Q: What is the target, and where does the binder sit on it?

A: The target is the TrmB N-terminal domain-containing transcription regulator of Archaeoglobus sulfaticallidus, or possibly one domain of it. The binder, a nanobody, is modelled against a site made of strands and neighbouring helices and loops. All structures and effects here come from computation, not experiment.

Q: The target sequence is: MFYPYYDFDCDVAITEIRGLLKKKSEVKIVKAKLTVDACINALVSAQRESVKLILHVPQKISDAEAEAFKLLLTMDSLTVASLASLLSCSEAKARKLLQGLTARGLARQVKVGRQIQYEPGVNIPHPSALAGISMLYELKDGEPVGEKLLPPSISVNDAERMLKMIWDVKLSDYRLVYYPYHIWKTYEGGKEGIVAVDALTGNVNDFVSKLLAKTILFH

The starting nanobody is: QVQLQESGGGLVQAGGSLRLSCAASGRTFSINIMGWFRQAPGKEREFVATIRLGNGDTYYTDSVKGRFTISRDNAKNTVYLQMNSLKPDDTAVYYCAASNRVSSRGFYPEDYDYWGQGTQVTVSS

Predicted starting complex, target first:
Amino acid sequence: MFYPYYDFDCDVAITEIRGLLKKKSEVKIVKAKLTVDACINALVSAQRESVKLILHVPQKISDAEAEAFKLLLTMDSLTVASLASLLSCSEAKARKLLQGLTARGLARQVKVGRQIQYEPGVNIPHPSALAGISMLYELKDGEPVGEKLLPPSISVNDAERMLKMIWDVKLSDYRLVYYPYHIWKTYEGGKEGIVAVDALTGNVNDFVSKLLAKTILFH
Amino acid sequence: QVQLQESGGGLVQAGGSLRLSCAASGRTFSINIMGWFRQAPGKEREFVATIRLGNGDTYYTDSVKGRFTISRDNAKNTVYLQMNSLKPDDTAVYYCAASNRVSSRGFYPEDYDYWGQGTQVTVSS
């Protein structure tokens, strides 16, 4: 089975933020290769073992929540007041945005004395710690012949929006890459399962196994 | 509906200083971010500095941090770029830009809706 990924060539702005809310920040723009799972719209990284899930947000978030999340990742900590100032919005709206992120596990509330702060609820690696599929493997042009091919379920624009939720990025180019998995049906206690073996590394990919089990066995 | 006019460019010796001004007119109350970009001959337009008008946060490209300062007039329709310790490599056309978008920090030209016509800065050795 061939699994779809978007492999992006992009510029990523790396912001170094120091001290308090009113900061003079240095920005360095670096080139990166970022990969998105084209079925579930998840940030992934090519790794020695297999393709690793980095971030998946299964529920769609609003554009305002996405901007608040990006600011939270950039600032490492926000209050309702500081987010309201950054977005030029009311504290009531900023509170609702932070509560929405918290409900999704993207933020966590922390008390520091009498002050309530919000921190990222997830760990996002620096772009230099991520690898695109083309960084580890030589790509061949064209589509696989005679093999089952899983079509992408999300658009390039959806993938771009998800990446912009995490970083200030500019996408310059992309490729739709089909990644080979060997699929094994399993029977354990009378229950069907799926094991996806990465055809390039030979390792089981547990996340792809669980995803394909939901897709293949419940149809 | 927003017009931007740069001024303050010119010829200066290396180590010298210039102050660029950008006056905004029209429907300026919706502007969230203003910034400066520069373009040298044969090169892409590059980010120099931005300021978020709501909270005054500033961002600088690494090659100009410590030498350049972006600031804003209290009247809120003018931003400045103070350029100190100028180098020949700072020679470019400098563009003012503005955006009404809240979702961007303005590091890329595509983040901006409004542009000035540019002002030439030439730094001689």
């Amino acid at each position: 089975m061939f699994y779809p990924y978007y492999d992006f060539d992009c510029d990523v702005a790396i912001t170094e933020i120091r001290g308090l809310l009113k900061k003079k920040s240095e920005v360095k723009i670096v080139k990166a290769k970022l990969t998105v799972d084209a079925c579930i719209n998840a940030l992934v990284s090519a790794q020695r073992e297999s393709v690793k899930l980095i971030l998946h947000v299964p529920q769609k978030i609003s554009d305002a929540e996405a901007e608040a999340f990006k600011l939270l990742l950039t600032m490492d900590s926000l209050t309702v007041a500081s987010l309201a100032s950054l977005l030029s919005c009311s504290e009531a709206k900023a509170r609702k945005l932070l509560q929405g992120l918290t409900a999704r596990g993207l933020a966590r509330q922390v008390k520091v004395g009498r002050q309530i702060q919000y921190e990222p609820g997830v760990n996002i690696p620096h772009p230099s710690a991520l690898a695109g599929i083309s960084m580890l493997y030589e790509l061949k042009d064209g589509e696989p012949v005679g093999e089952k091919l899983l079509p992408p379920s999300i658009s390039v624009n959806d993938a771009e929006r998800m990446l912009k939720m995490i970083w200030d990025v500019k996408l310059s180019d992309y490729r739709l890459v089909y990644y080979p998995y060997h699929i094994w049906k399993t029977y354990e206690g009378g229950k069907e399962g799926i094991v996806a073996v990465d055809a390039l590394t030979g390792n089981v990919n547990d996340f792809v196994s669980k995803l394909l089990a939901k897709t293949i066995l419940f149809h | 509906q927003v017009q931007l006019q740069e001024s303050g460019g010119g010829l200066v010796q290396a180590g010298g200083s210039l102050r660029l001004s950008c006056a905004a007119s029209g429907r300026t109350f919706s502007i969230n971010i203003m910034g400066w970009f520069r373009q040298a001959p044969g090169k892409e337009r590059e980010f120099v500095a931005t300021i978020r008008l709501g909270n005054g946060d500033t961002y600088y490209t690494d090659s100009v941090k410590g030498r350049f300062t972006i600031s804003r007039d209290n009247a809120k329709n003018t931003v400045y770029l103070q350029m100190n310790s100028l180098k020949p490599d700072d020679t470019a056309v400098y563009y003012c830009a503005a955006s009404n978008r809240v979702s961007s920090r303005g590091f890329y030209p595509e983040d901006y809706d409004y542009w000035g016509q540019g002002t030439q800065v030439t730094v001689s050795s």

Numbering runs sequentially along each chain, not by an antibody scheme. The first trial is F29D, at a CDR1 position with no steady target contact. Is any binding penalty predicted?

A: None; it's a predicted bonus, and this becomes the parent sequence, the best design so far. Binder D29 makes no steady contact either, and binder S103 loses a backbone hydrogen bond to target K70, so the contacts don't explain the gain.

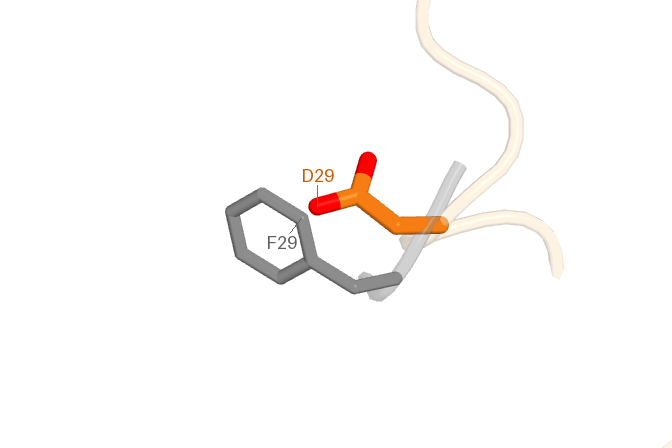
F29D, old side chain gray and new orange, with no target residue (blue in other close-ups) near enough to draw. In every panel, a dashed line is a polar contact in that particular model; a bond that most other predictions lack is treated as absent in the text.

Q: In CDR3, F107 rests against target A13, V27 and D168. Binder Y108 touches target D11, I29 and D168 through K170, and hydrogen-bonds to the backbone of D11, A13 and D168. Does F107W+Y108L enhance predicted binding?

A: No, it is greatly diminished, and the nanobody cannot be placed reliably. Tryptophan may be too bulky, or leucine a poor replacement for a flat ring; this trial cannot separate them.

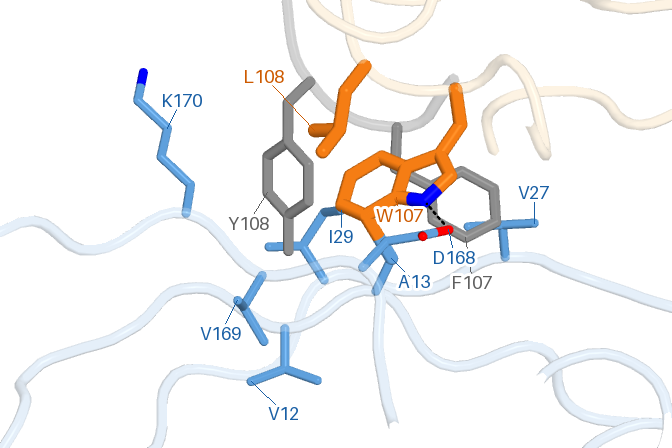
F107W+Y108L beside target A13, V27, I29 and D168 through K170.

Q: Y108F+Y112M changes that same tyrosine and another in CDR3 that has no lasting contact. What is the predicted binding consequence?

A: Improvement. Both substitutions join the parent sequence. F108 loses the hydrogen bonds but keeps the packing and adds target A13. Binder V102 now meets target L71 and L86, while binder R105 loses its hydrogen bond to target T74. The ring seems to matter more than its hydroxyl, though neither substitution can take sole credit.

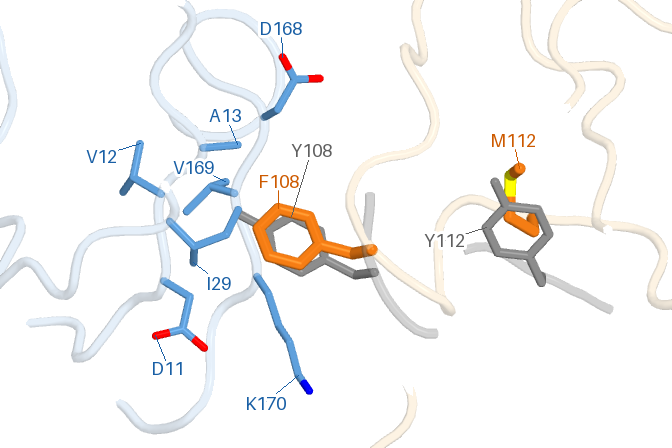
Y108F+Y112M with target D11, A13, I29 and D168 through K170.

Q: In the parent sequence, R52 of CDR2 lies against target M75. Does R52K confer improved recognition?

A: No, predicted recognition worsens, so R52 stays. Lysine finds no steady contact, suggesting that arginine's reach and flat guanidinium group supply something positive charge alone does not.

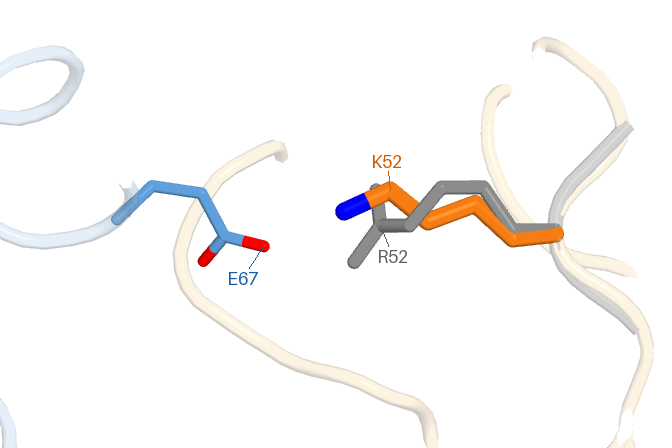
R52K near target E67, with the old binder laid onto the new pose.

Q: S103 in CDR3 touches target E67 and K70 on a helix. Would S103E make a stronger or a weaker candidate?

A: Neither; it is predicted to be about equivalent and is not kept. The glutamate packs against target K70 and L71 but sits near the like-charged E67, while binder D57 gains a salt bridge to target K23. Gains and repulsion may cancel.

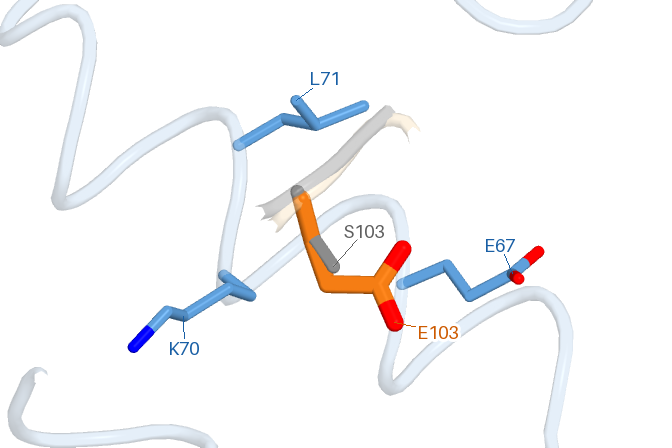
S103E beside target E67, K70 and L71.

Q: T58 in CDR2 pairs its backbone with target K23 and S25, and its hydroxyl bonds to the K23 backbone. R105 in CDR3 touches target T74 and forms a salt bridge with D168. With T58I+R105I, does the binder become less sticky?

A: Yes, less sticky by prediction, so the parent sequence stands. I58 keeps the backbone pairing but has no hydroxyl. I105 trades the salt bridge for packing on target T15, V27 and D168, plus a backbone hydrogen bond to D168. Binder D62 also loses its backbone bond to target V27. The missing polar links may outweigh the new packing.

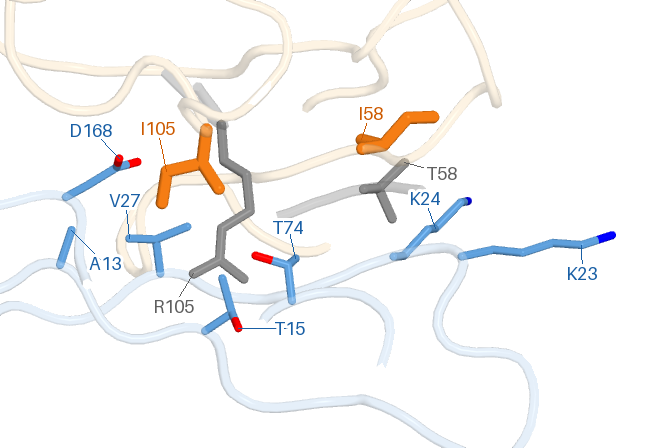
T58I+R105I with target T15, K23, V27, T74 and D168.

Q: S103R+F108L replaces the serine beside target E67 and K70, and the ring lying on target D11, A13, I29 and D168 through K170. Is there any binding penalty?

A: Yes, a large predicted penalty, with no dependable pose. Both variants carrying leucine at 108 fare badly, which points toward the lost ring, although an arginine near target K70 could also be repelled.

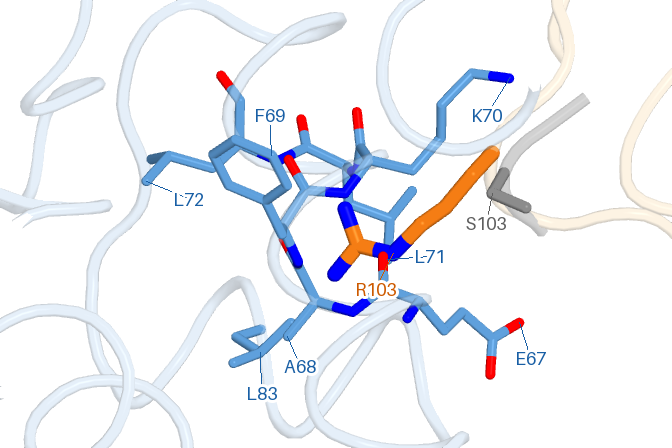
S103R laid onto the earlier design's pose, among target E67 through L72 and L83.

Q: Binder T58 bonds to target K23 and S25, and its CDR2 neighbour Y59 covers target S25 and V27. Is binding enhanced by T58D+Y59L?

A: No, predicted binding is sharply diminished. L59 touches target T15, S25 and V27, but D58 loses steady contact, and framework residues Y60 and D62 each lose a backbone bond to the target. The strand pairing seems to come partly undone, perhaps because aspartate suits a strand less well than threonine, though Y59L may contribute.

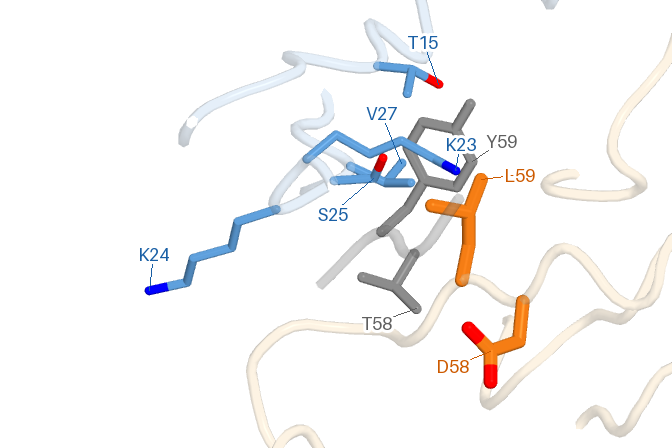
T58D+Y59L against target T15, K23 through S25 and V27.

Q: Y59N+R105Y replaces that same tyrosine and the arginine contacting target T74 and D168. How would you sum up the predicted effect on binding?

A: Steep decline. No trustworthy pose emerges, so there are no new contacts to read. Asparagine may cover target V27 poorly, or a rigid ring may not fit at binder position 105.

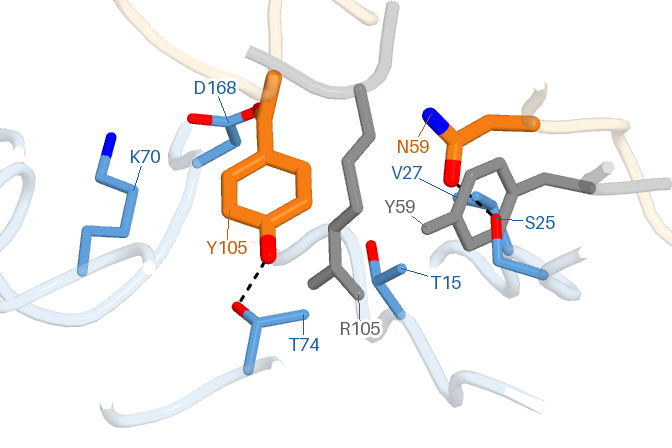
Y59N+R105Y with target S25, V27, T74 and D168.

Q: T58S+R105Q alters the threonine bonded to target K23 and S25 and the arginine paired with target D168. Does recognition improve?

A: No; predicted recognition is essentially unaffected, and the parent sequence stays. Serine preserves threonine's hydrogen bonds, Q105 touches target D168 without a salt bridge, and binder D57 gains one with target K23. The bridge at 105 therefore looks dispensable.

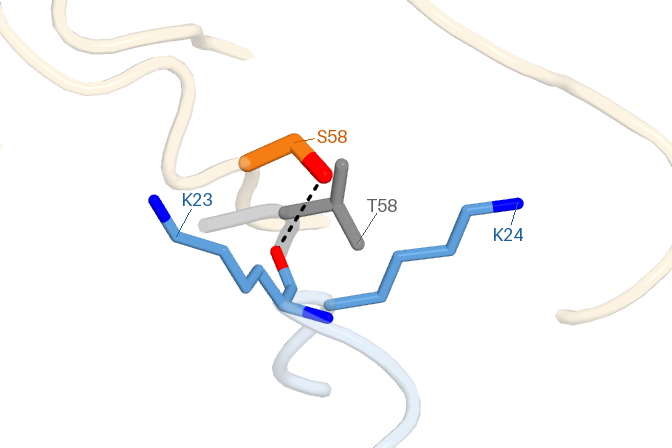
T58S beside target K23 and K24.

Q: F108R by itself replaces the ring on target D11, A13, I29 and D168 through K170. Is that a stronger or a weaker candidate?

A: Much weaker, the prediction says, with no reliable placement. Despite the two target aspartates, this patch apparently prefers an aromatic face to a flexible, charged side chain.

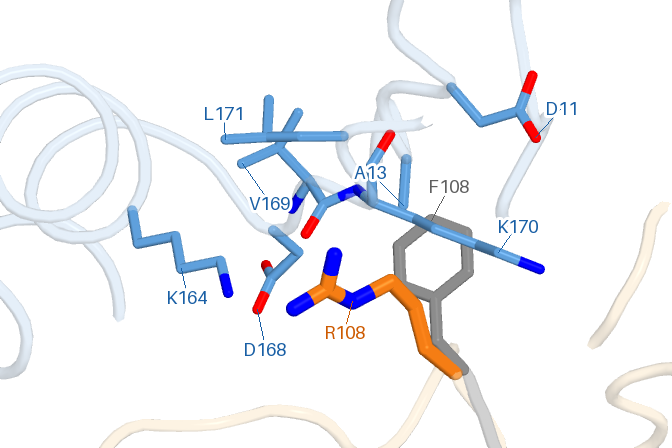
F108R laid onto the earlier design's pose, near target D11, A13 and D168 through L171.

Q: In CDR3, N100 has no steady contact, while R105 still meets target T74 and D168. Does N100R+R105G make the binder less sticky?

A: No, it is predicted to become stickier, and both substitutions enter the parent sequence. R100 has no steady contact, while G105 hydrogen-bonds through its backbone to target D168. Binder N55, D57 and S103 gain, respectively, packing on target L86, a salt bridge to K23 and a backbone bond to K70. Glycine may let the loop settle, but its effect is not isolated.

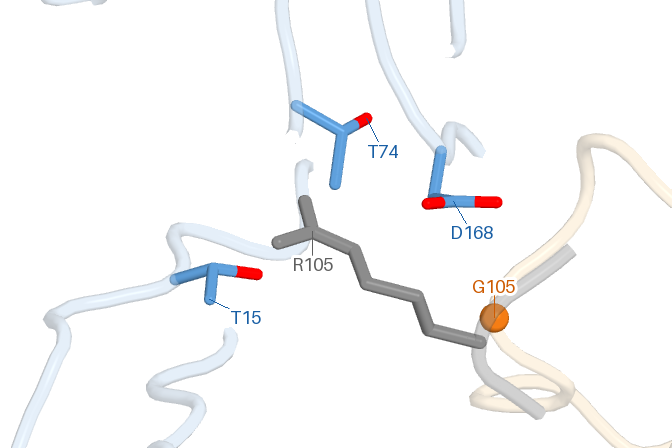
R105G with target T15, T74 and D168.

Q: G54 in CDR2 only grazes target S85, and binder R100 holds no lasting contact. Is there any binding penalty from G54S+R100K?

A: None predicted, and no bonus either, so neither is kept. S54 just brushes target S85 and L86, K100 has no steady partner, and binder R101 approaches the like-charged target K164. Both positions are probably too peripheral for such mild changes to matter.

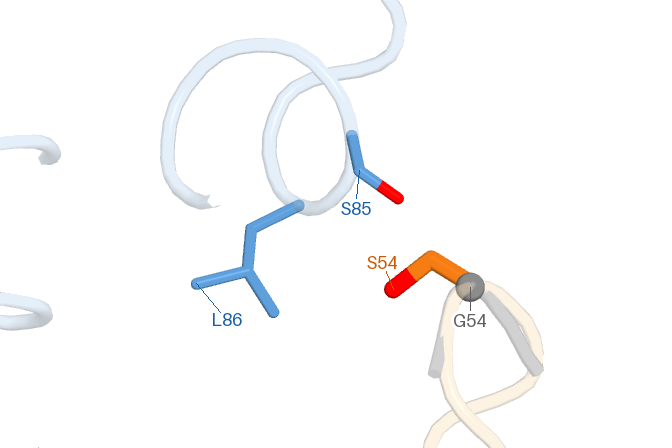
G54S near target S85 and L86.

Q: F107M+F108K replaces both rings covering target D11, A13, V27, I29 and D168 through K170. Is binding enhanced?

A: No, predicted binding is greatly diminished, and the pose becomes uncertain. Lysine plausibly shares arginine's mismatch at 108, though losing the ring at 107 may add to it.

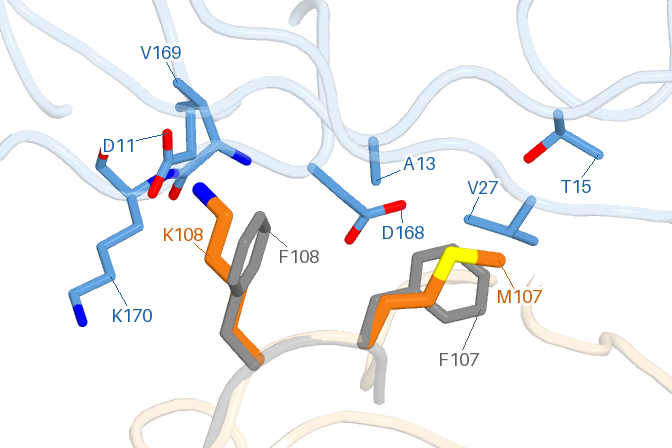
F107M+F108K laid onto the earlier design's pose, by target D11, A13, V27 and D168 through K170.

Q: Which design is best overall?

A: The one carrying F29D+N100R+R105G+Y108F+Y112M. It is predicted to bind far better than the start, with a confidently modelled interface.

Its sequence is: QVQLQESGGGLVQAGGSLRLSCAASGRTDSINIMGWFRQAPGKEREFVATIRLGNGDTYYTDSVKGRFTISRDNAKNTVYLQMNSLKPDDTAVYYCAASRRVSSGGFFPEDMDYWGQGTQVTVSS

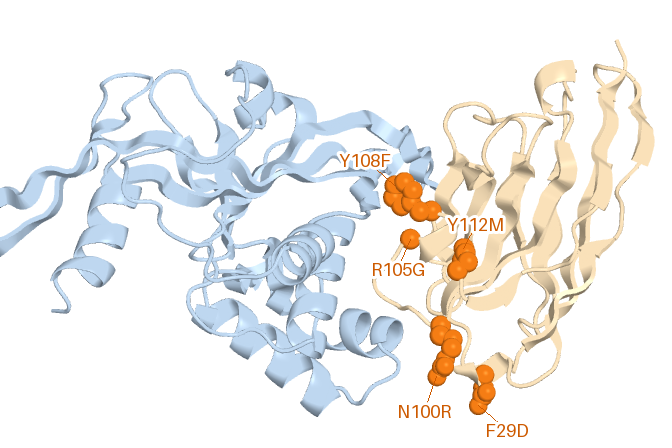
The whole final complex, target pale blue and binder pale orange, with side chains that differ from the start as orange spheres.

Q: What does this target want from a binder?

A: The predictions favor two anchors. One is backbone pairing of binder T58, Y60 and D62 with target K23, S25 and V27, with a small hydroxyl-bearing residue at 58 and tyrosine retained at 59. The other is aromatic packing by binder 107 and 108 around target A13, V27, I29 and V169, where 108 needs no hydroxyl. Around these, they favor arginine over lysine at binder 52 and accept glycine or glutamine at 105.

They disfavor arginine at 108. On the less certain evidence of paired substitutions, they also disfavor leucine or lysine there, isoleucine or aspartate at 58, and isoleucine or tyrosine at 105.